# Reading the interface of a minibinder for a DUF1798 protein

Target, a DUF1798 domain-containing protein from Alkalihalobacillus (possibly one domain of it): MTEEQLQQLRDVNKALRDKNEFAHDFFVHKARQEGYEPDFFGKVKPFTDEVTELTALWERLVESFVREYKPNQLYANQITQTVDNFETVAIKSFYGNTSLKRQLETFKSIKYVLSQVDEALNNLTN

Starting binder, 87 residues: MEEEIIELLEKLMEYASEIVNDDEDEDFGKIFEEVYEEYNEDGLEIIAKLIEKAKKASGKERKKLLQAILAIAFLIIVRLRRMLRRQ

Modelled complex:
């Protein structure tokens, strides 16, 4: 991977951390509030479109990173699982009747993998 | 095939958002039946059941069912598009 590709990975990983934090906060503090009405075209679709564009780039970059550097505690199956989790979270976080426990576990799982990517990038010694 | 499913689900989503106060539900139901008969996917079966309930519902219950249809259809579209990018 080039230095440019490594910087792209840092940037998209941070953007996805911000998206996961937004989804978490919106789910807990907005979507679950009494009287909240889902807004598919105004909120769900625009947010999910942004997330899926970011995860597509992230997936390509992280797969290359893991293949080349073989970082500790970051594995190929976690990459695929994180993309699946983001697709679900991006949509379901806007629907307050979604299971609270499952959503919180999913936000945490995403956060863990994104933290491992950041840590692995910070530990590079060129 | 995946592209045909995506196009049909996008059309279904458009109709679901527009039909809250409309008496003409025939078109989206028929379109969906054709996809379900041809592809017979589990996600499409869930949507089929929600459409049946939405046809009989009104007011807030109908809006909730249409929101659920939108969410599930969109998740299927998102996943199918990912599969197409990976060809």

The largely helical target site has a nonpolar patch around Phe40, Phe41, Ile91 and the loop residue Tyr95, and an acidic patch of Glu59, Asp84 and Glu87. Binder positions 13 and 17 lie in helix 1, and all other substituted positions in helix 4.

All structures and binding effects described here are computed, not measured in a laboratory. Each variant alters the parent, the best binder so far, which stays in place unless a variant improves on it.

## 1. p.Leu75Val + p.Arg82His

Binder Leu75 rests against target Glu87 and Ile91, while Arg82 forms salt bridges to target Asp84 and Glu87. What does replacing both do?

Result: The calculation strongly disfavors the pair and yields no reliable complex. Histidine, shorter and mostly uncharged, probably cannot maintain those bridges.

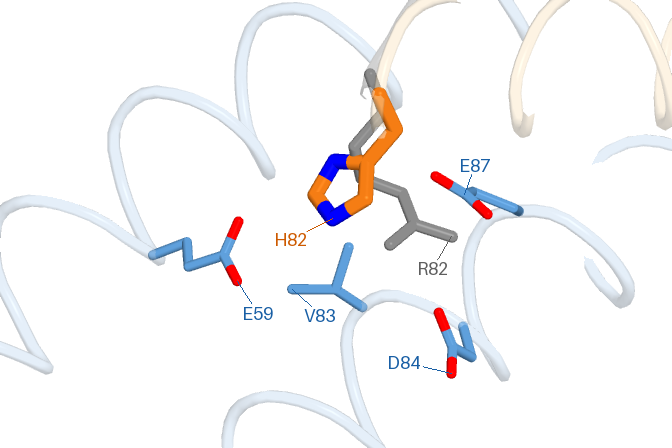
Binder p.Arg82His near target Glu59, Asp84 and Glu87, with the old side chain gray, the new one orange and target residues blue. These views use one predicted model apiece and draw its polar contacts as dashes; only those that persist from model to model count as bonds in the text.

## 2. p.Gln67Ile + p.Phe74Trp

Binder Gln67 touches target Pro38 and Phe40 and hydrogen-bonds to Tyr95; binder Phe74 meets target Phe40, Lys45, Thr48 and Ile91. How do isoleucine and tryptophan fare?

Result: They are predicted to impair binding, and the binder's placement is uncertain. Lost polarity at 67 or excess bulk at 74 could be responsible.

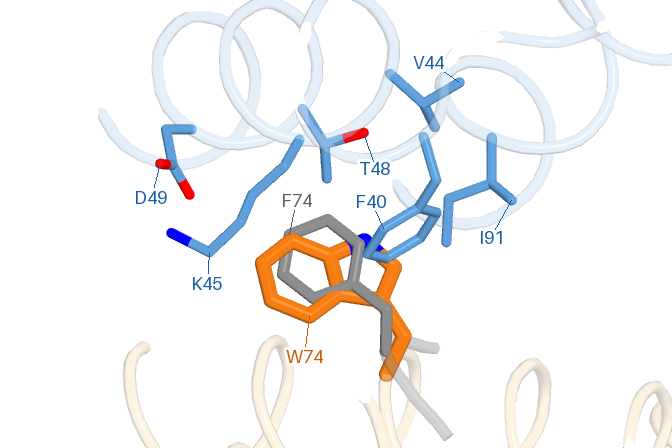
Binder p.Phe74Trp among target Phe40, Lys45, Thr48 and Ile91.

## 3. p.Leu70Asp + p.Arg79Lys

Binder Leu70 lies against target Phe40 and Phe41; Arg79 pairs with target Glu87 and hydrogen-bonds to target Thr88. What follows from these substitutions?

Result: This variant is far less likely to bind, by the model, and has no dependable pose. A charged aspartate beside two aromatic rings is the likelier cost, since lysine preserves the charge at 79.

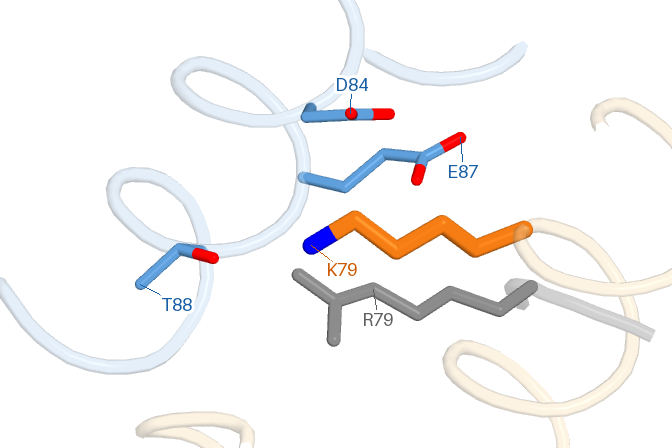
Binder p.Arg79Lys beside target Asp84, Glu87 and Thr88.

## 4. p.Ser17Phe + p.Arg85Met

Binder Ser17 contacts target Phe41, and Arg85 grazes target Ala56. What if both become hydrophobic?

Result: The calculation disfavors the change. Phe17 still meets target Phe41, but binder Leu70 loses that contact, and Met85 has no stable partner. The new ring may compete with Leu70 for space.

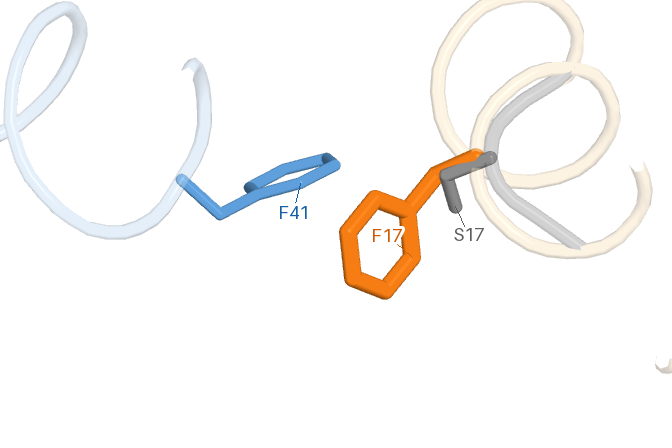
Binder p.Ser17Phe next to target Phe41.

## 5. p.Leu70Ala + p.Arg85Lys

What happens on shortening binder Leu70, which covers target Phe40 and Phe41, and binder Arg85, which brushes target Ala56?

Result: Binding is less likely, by the model, and no clear arrangement emerges. Alanine may be too short to cover the aromatic patch.

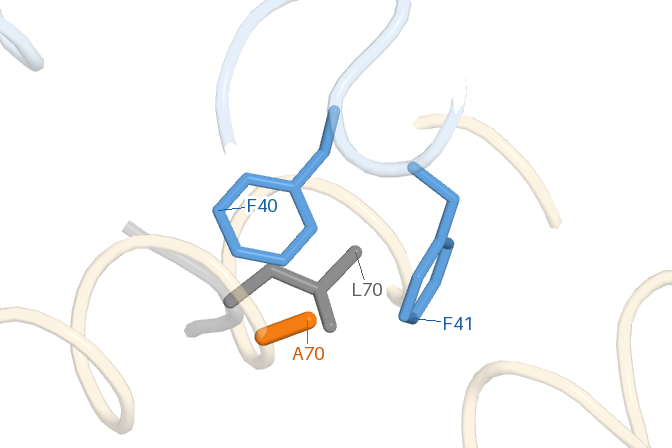
Binder p.Leu70Ala facing target Phe40 and Phe41.

## 6. p.Gln67Val + p.Leu70Phe

Binder Gln67 reaches target Pro38, Phe40 and Tyr95; Leu70, a turn away, meets target Phe40 and Phe41. How do valine and phenylalanine compare?

Result: The pair is predicted to impair binding severely, leaving the geometry unresolved. Branched valine suits helices poorly and a ring at 70 may crowd the patch, but the effects cannot be separated.

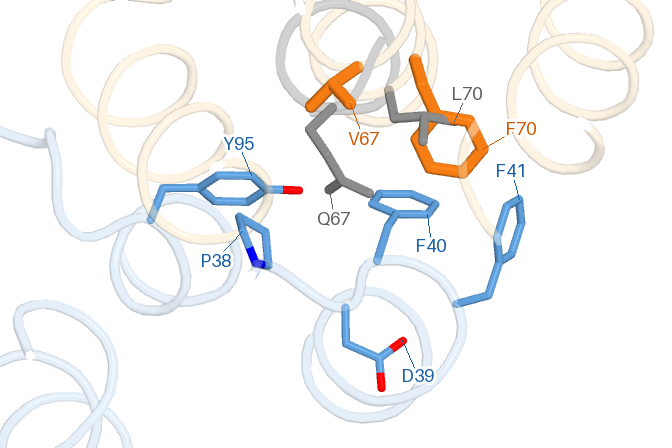
Binder p.Gln67Val + p.Leu70Phe, overlaid on the parent's pose, near target Pro38, Phe40, Phe41 and Tyr95.

## 7. p.Ser17Thr + p.Leu75Gly

Binder Ser17 touches target Phe41, and Leu75 touches target Glu87 and Ile91. What comes of enlarging one side chain and removing the other?

Result: Predicted binding is about unchanged. Thr17 makes no lasting contact, Gly75 only skims target Ile91, and binder Arg79 releases target Glu87 and Thr88. The lost interactions therefore seem dispensable.

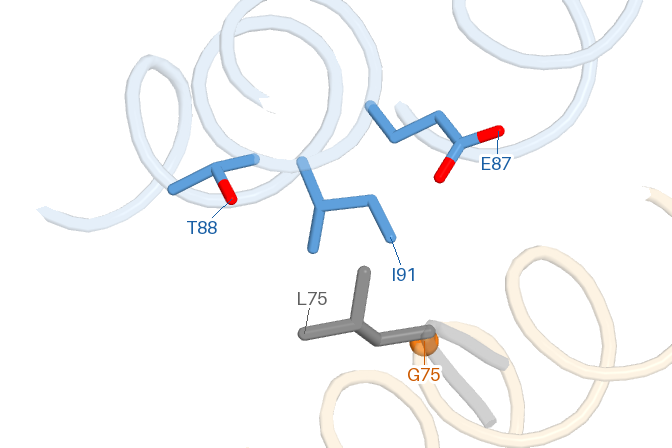
Binder p.Leu75Gly near target Glu87, Thr88 and Ile91.

## 8. p.Arg82Asn + p.Arg85Leu

Binder Arg82 bridges target Asp84 and Glu87, while Arg85 just reaches target Ala56. How does neutralizing both affect the design?

Result: It is strongly disfavored by the calculation, with no trustworthy pose. Losing two positive charges plausibly weakens attraction to the acidic patch.

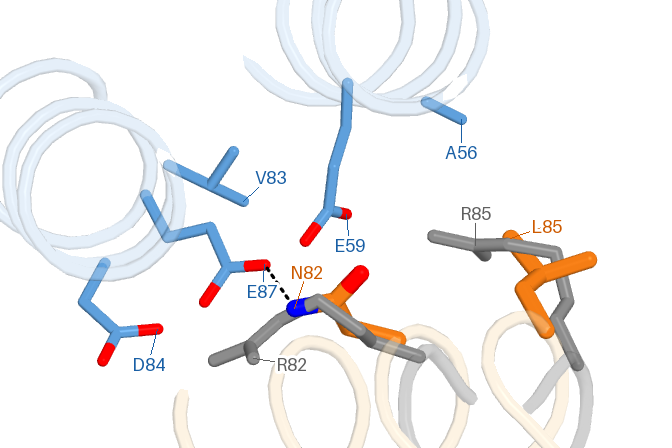
Binder p.Arg82Asn + p.Arg85Leu opposite target Ala56, Glu59, Asp84 and Glu87.

## 9. p.Gln67Phe + p.Arg86Asn

Binder Gln67 hydrogen-bonds to target Tyr95, and Arg86 forms a salt bridge with target Glu59. What do a ring and a short amide do here?

Result: They are predicted to impair binding. The model cannot place the binder securely, perhaps because each substitution removes a polar link.

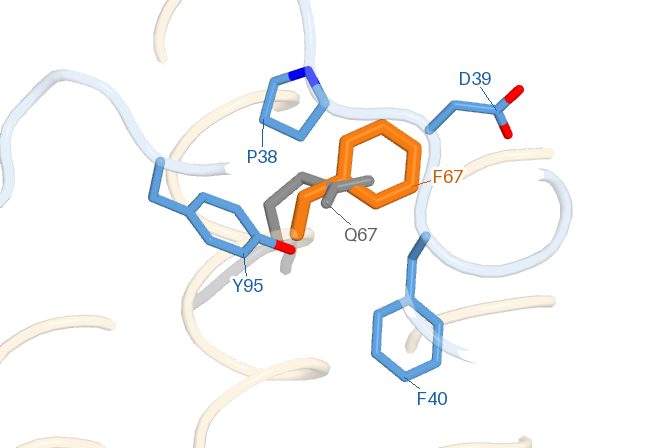
Binder p.Gln67Phe beside target Pro38, Phe40 and Tyr95.

## 10. p.Gln67Tyr + p.Arg82Asn

Binder Gln67 sits among target Pro38, Phe40 and Tyr95, and Arg82 among target Val83, Asp84 and Glu87. How does this pairing fare?

Result: The variant is less likely to bind, by the model, and its contacts are uncertain. Tyrosine may fit glutamine's space poorly, while asparagine lacks arginine's reach and charge.

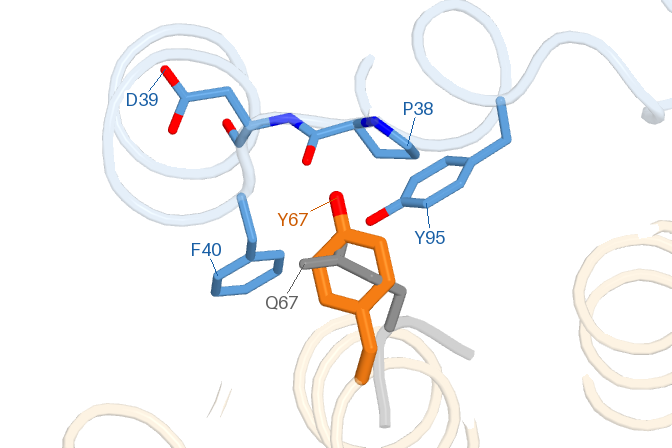
Binder p.Gln67Tyr near target Pro38, Phe40 and Tyr95.

## 11. p.Arg79Tyr + p.Arg86His

Binder Arg79 and Arg86 pair with target Glu87 and Glu59, respectively. What if rings replace both?

Result: The calculation disfavors them and settles on no convincing complex. Because Arg79's contacts seem expendable in variant 7, suspicion falls more on position 86.

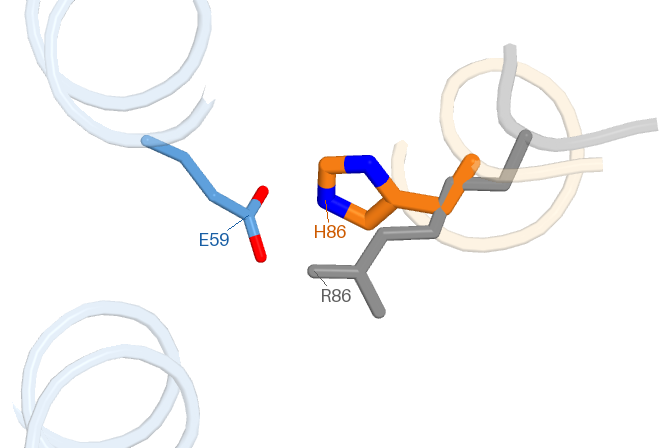
Binder p.Arg86His, overlaid on the parent's pose, near target Glu59.

## 12. p.Met13Leu + p.Arg82Tyr

Binder Met13 leans on target Phe40, and Arg82 engages target Val83, Asp84 and Glu87. What do leucine and tyrosine bring?

Result: The calculation has no clear preference, so the parent stays. Leu13 retains target Phe40, Tyr82 touches target Val83 and hydrogen-bonds to Glu59, and binder Arg86 gains a bridge to target Glu63. These gains may offset lost links to target Asp84, Glu87 and Tyr95.

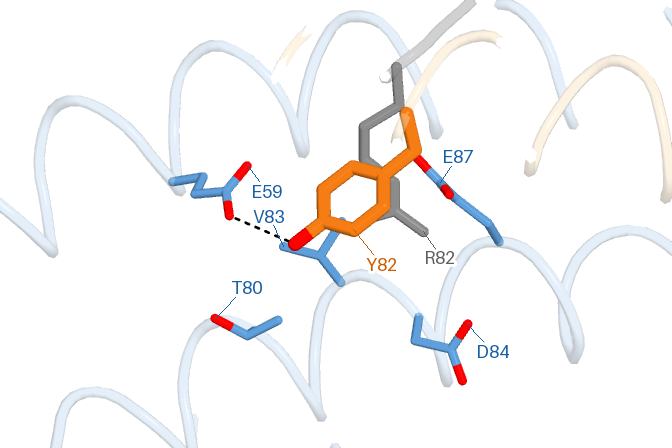
Binder p.Arg82Tyr among target Glu59, Val83, Asp84 and Glu87.

## 13. p.Lys63Arg + p.Leu75Glu

Binder Lys63 has no consistent partner, and Leu75 contacts target Glu87 and Ile91. How do arginine and glutamate compare?

Result: The pair is predicted to improve binding and is carried forward. Arg63 forms a salt bridge with target Glu37, a plausible source of the gain, and Glu75 still meets target Ile91. Binder Gln67 loses its hydrogen bond to target Tyr95, and Arg79 its links to target Glu87 and Thr88.

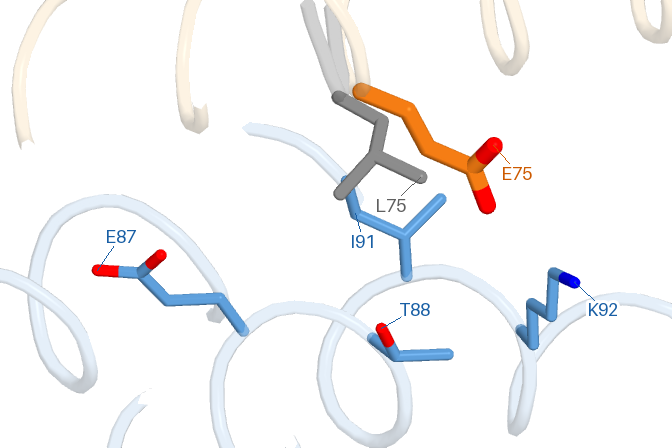
Binder p.Leu75Glu beside target Glu87, Ile91 and Lys92.

## 14. p.Ala71Leu + p.Arg82Gln

Binder Ala71 rests on target Tyr95, and Arg82 bridges target Asp84 and Glu87. What follows from more bulk at 71 and no charge at 82?

Result: Binding becomes less likely, by the model. The binder shifts, Leu71 adds contacts with target Pro38, Phe40 and Val44, and Gln82 hydrogen-bonds to target Glu87 and the Asp84 backbone. Losing the salt bridges of binder positions 63 and 82 may outweigh the added contacts.

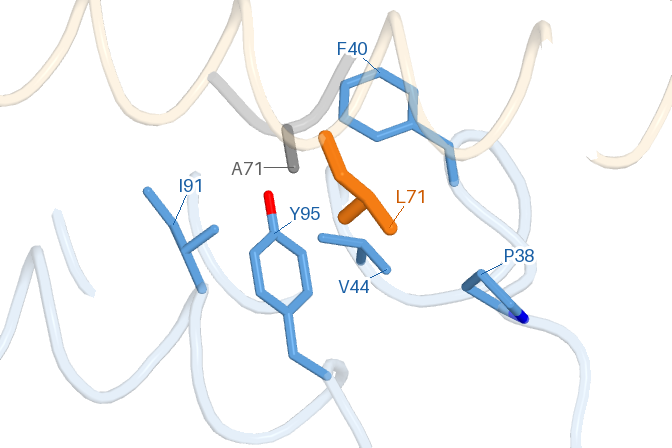
Binder p.Ala71Leu among target Pro38, Phe40, Val44 and Tyr95.

## 15. p.Arg63Tyr + p.Ala71Gly

Binder Arg63 pairs with target Glu37, and Ala71 touches target Tyr95. What do tyrosine and glycine change?

Result: The calculation favors this variant, which becomes the parent. Tyr63 trades the bridge for a hydrogen bond to the target's Pro38 backbone, and Gly71 lightly brushes target Phe40, Ile91 and Tyr95. Binder Lys64 now meets target Glu37, and Glu75 forms a salt bridge with target Lys92. Glycine may let the helix settle closer.

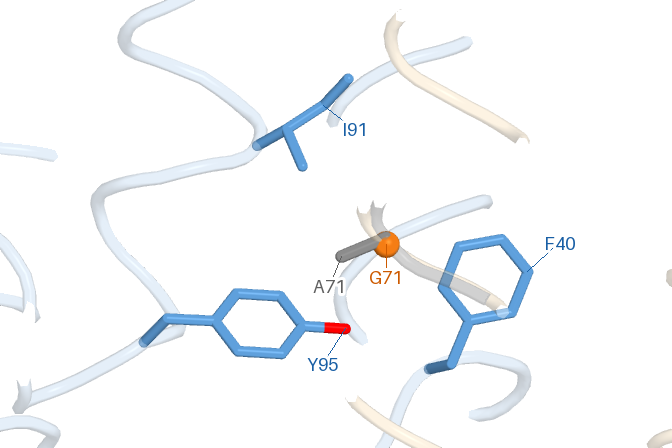
Binder p.Ala71Gly facing target Phe40, Ile91 and Tyr95.

## 16. p.Phe74Tyr + p.Arg85Pro

Binder Phe74 contacts target Phe40, Lys45, Thr48 and Ile91; Arg85 now touches target Ala56 and bridges target Glu59 and Glu87. How do tyrosine and proline fare?

Result: They are predicted to impair binding. Tyr74 hydrogen-bonds to target Asp49 but leaves Ile91, and Pro85 holds no contact. Proline removes two salt bridges and probably disturbs the helix end.

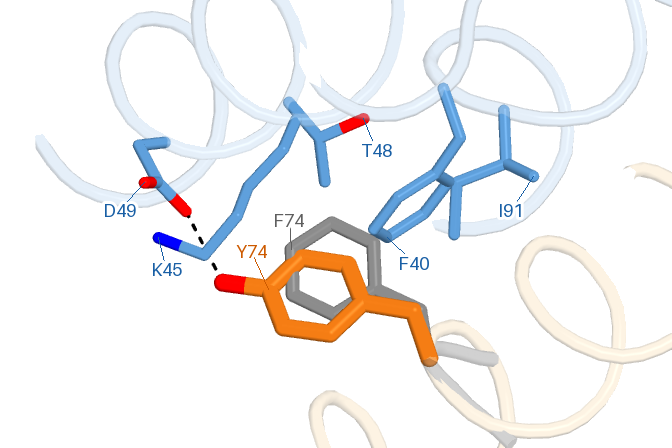
Binder p.Phe74Tyr near target Phe40, Thr48, Asp49 and Ile91.

## 17. p.Gln67Phe + p.Leu70Trp

Binder Gln67 now hydrogen-bonds to the target's Phe40 backbone, while Leu70 covers target Phe40 and Phe41. What if both become aromatic?

Result: The design is far less likely to bind, by the model, and lacks a credible pose. Phenylalanine's side chain cannot supply that hydrogen bond, and two large rings may obstruct close approach.

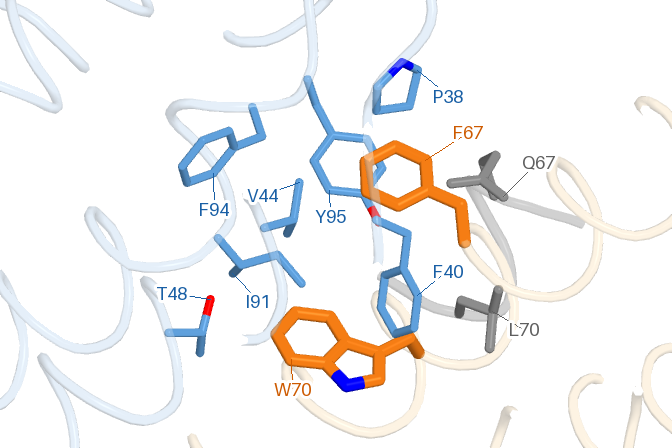
Binder p.Gln67Phe + p.Leu70Trp among target Pro38, Phe40, Ile91 and Tyr95.

## 18. p.Leu70Gln + p.Phe74Leu

Binder Leu70 meets target Phe40 and Phe41, and Phe74 meets target Phe40, Lys45, Thr48 and Ile91. What do an amide and a smaller hydrophobe do?

Result: Together they are predicted to improve binding, and both are kept. Gln70 lies against target Phe40, and Leu74 retains target Phe40, Thr48 and Ile91. Binder Met13 gains target Lys45 and Tyr63 gains target Glu37, while contact with target Phe41 disappears. Less bulk at 74 may allow a better fit, though neither substitution is tested alone.

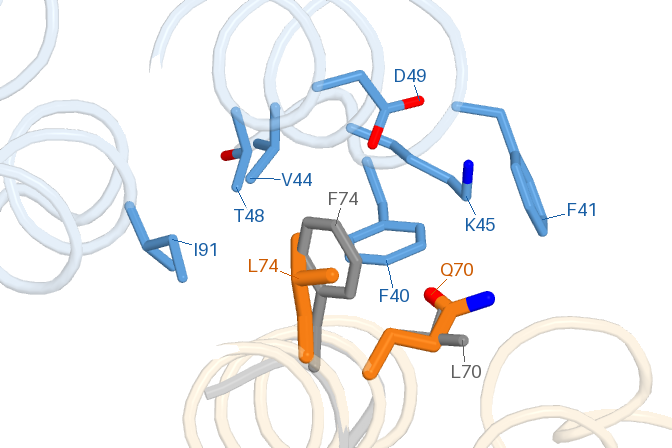
Binder p.Leu70Gln + p.Phe74Leu near target Phe40, Phe41, Thr48 and Ile91.

## 19. p.Met13Glu + p.Gln67His

Binder Met13 touches target Phe40 and Lys45, and Gln67 engages target Pro38, Phe40 and Tyr95. How do glutamate and histidine compare?

Result: The calculation heavily disfavors them and gives no reliable placement. A charge beside target Phe40 may be costly, and histidine may miss glutamine's hydrogen-bond geometry.

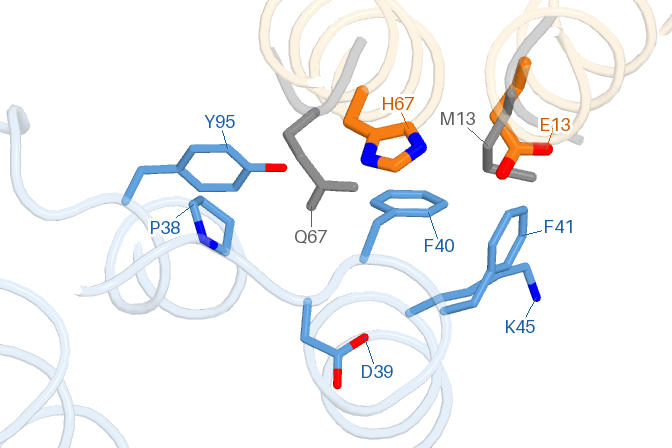
Binder p.Met13Glu + p.Gln67His, overlaid on the parent's pose, near target Pro38, Phe40, Lys45 and Tyr95.

## What this target wants

The best design is variant 18, with a confidently modelled interface and far better predicted binding than the start. It carries p.Lys63Tyr + p.Leu70Gln + p.Ala71Gly + p.Phe74Leu + p.Leu75Glu.

Final sequence: MEEEIIELLEKLMEYASEIVNDDEDEDFGKIFEEVYEEYNEDGLEIIAKLIEKAKKASGKERYKLLQAIQGIALEIIVRLRRMLRRQ

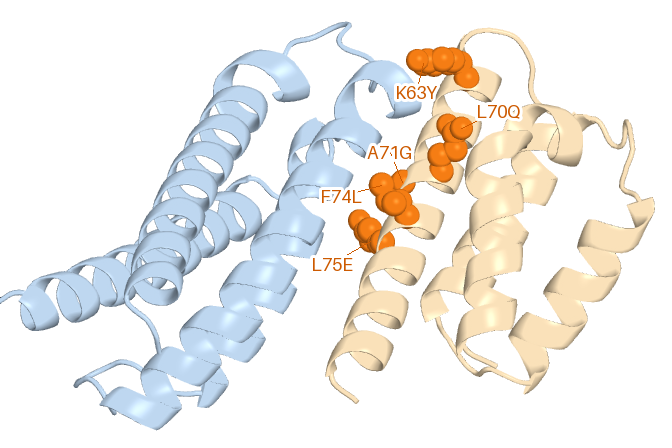
The final complex, with the target pale blue, the binder pale orange and side chains differing from the start as orange spheres.

Because substitutions come in pairs, single-position preferences are inferences. Against the target's nonpolar patch, the predictions favor modest bulk on the binder: Gln67, Gln70, Gly71 and Leu74, supported by methionine or leucine at 13. Nearby, binder Tyr63 and Lys64 engage the target's Glu37–Pro38 loop, and Glu75 pairs with target Lys92. Farther along, binder Val78 rests on target Thr52 and Glu87, while arginines at 82, 85 and 86 complement the acidic patch, with tyrosine apparently tolerated at 82.

The predictions argue against replacing binder Gln67, enlarging 71 or 74, placing aspartate, alanine or an aromatic ring at 70, putting glutamate at 13, or trading the arginines at 82, 85 and 86 for short neutral residues.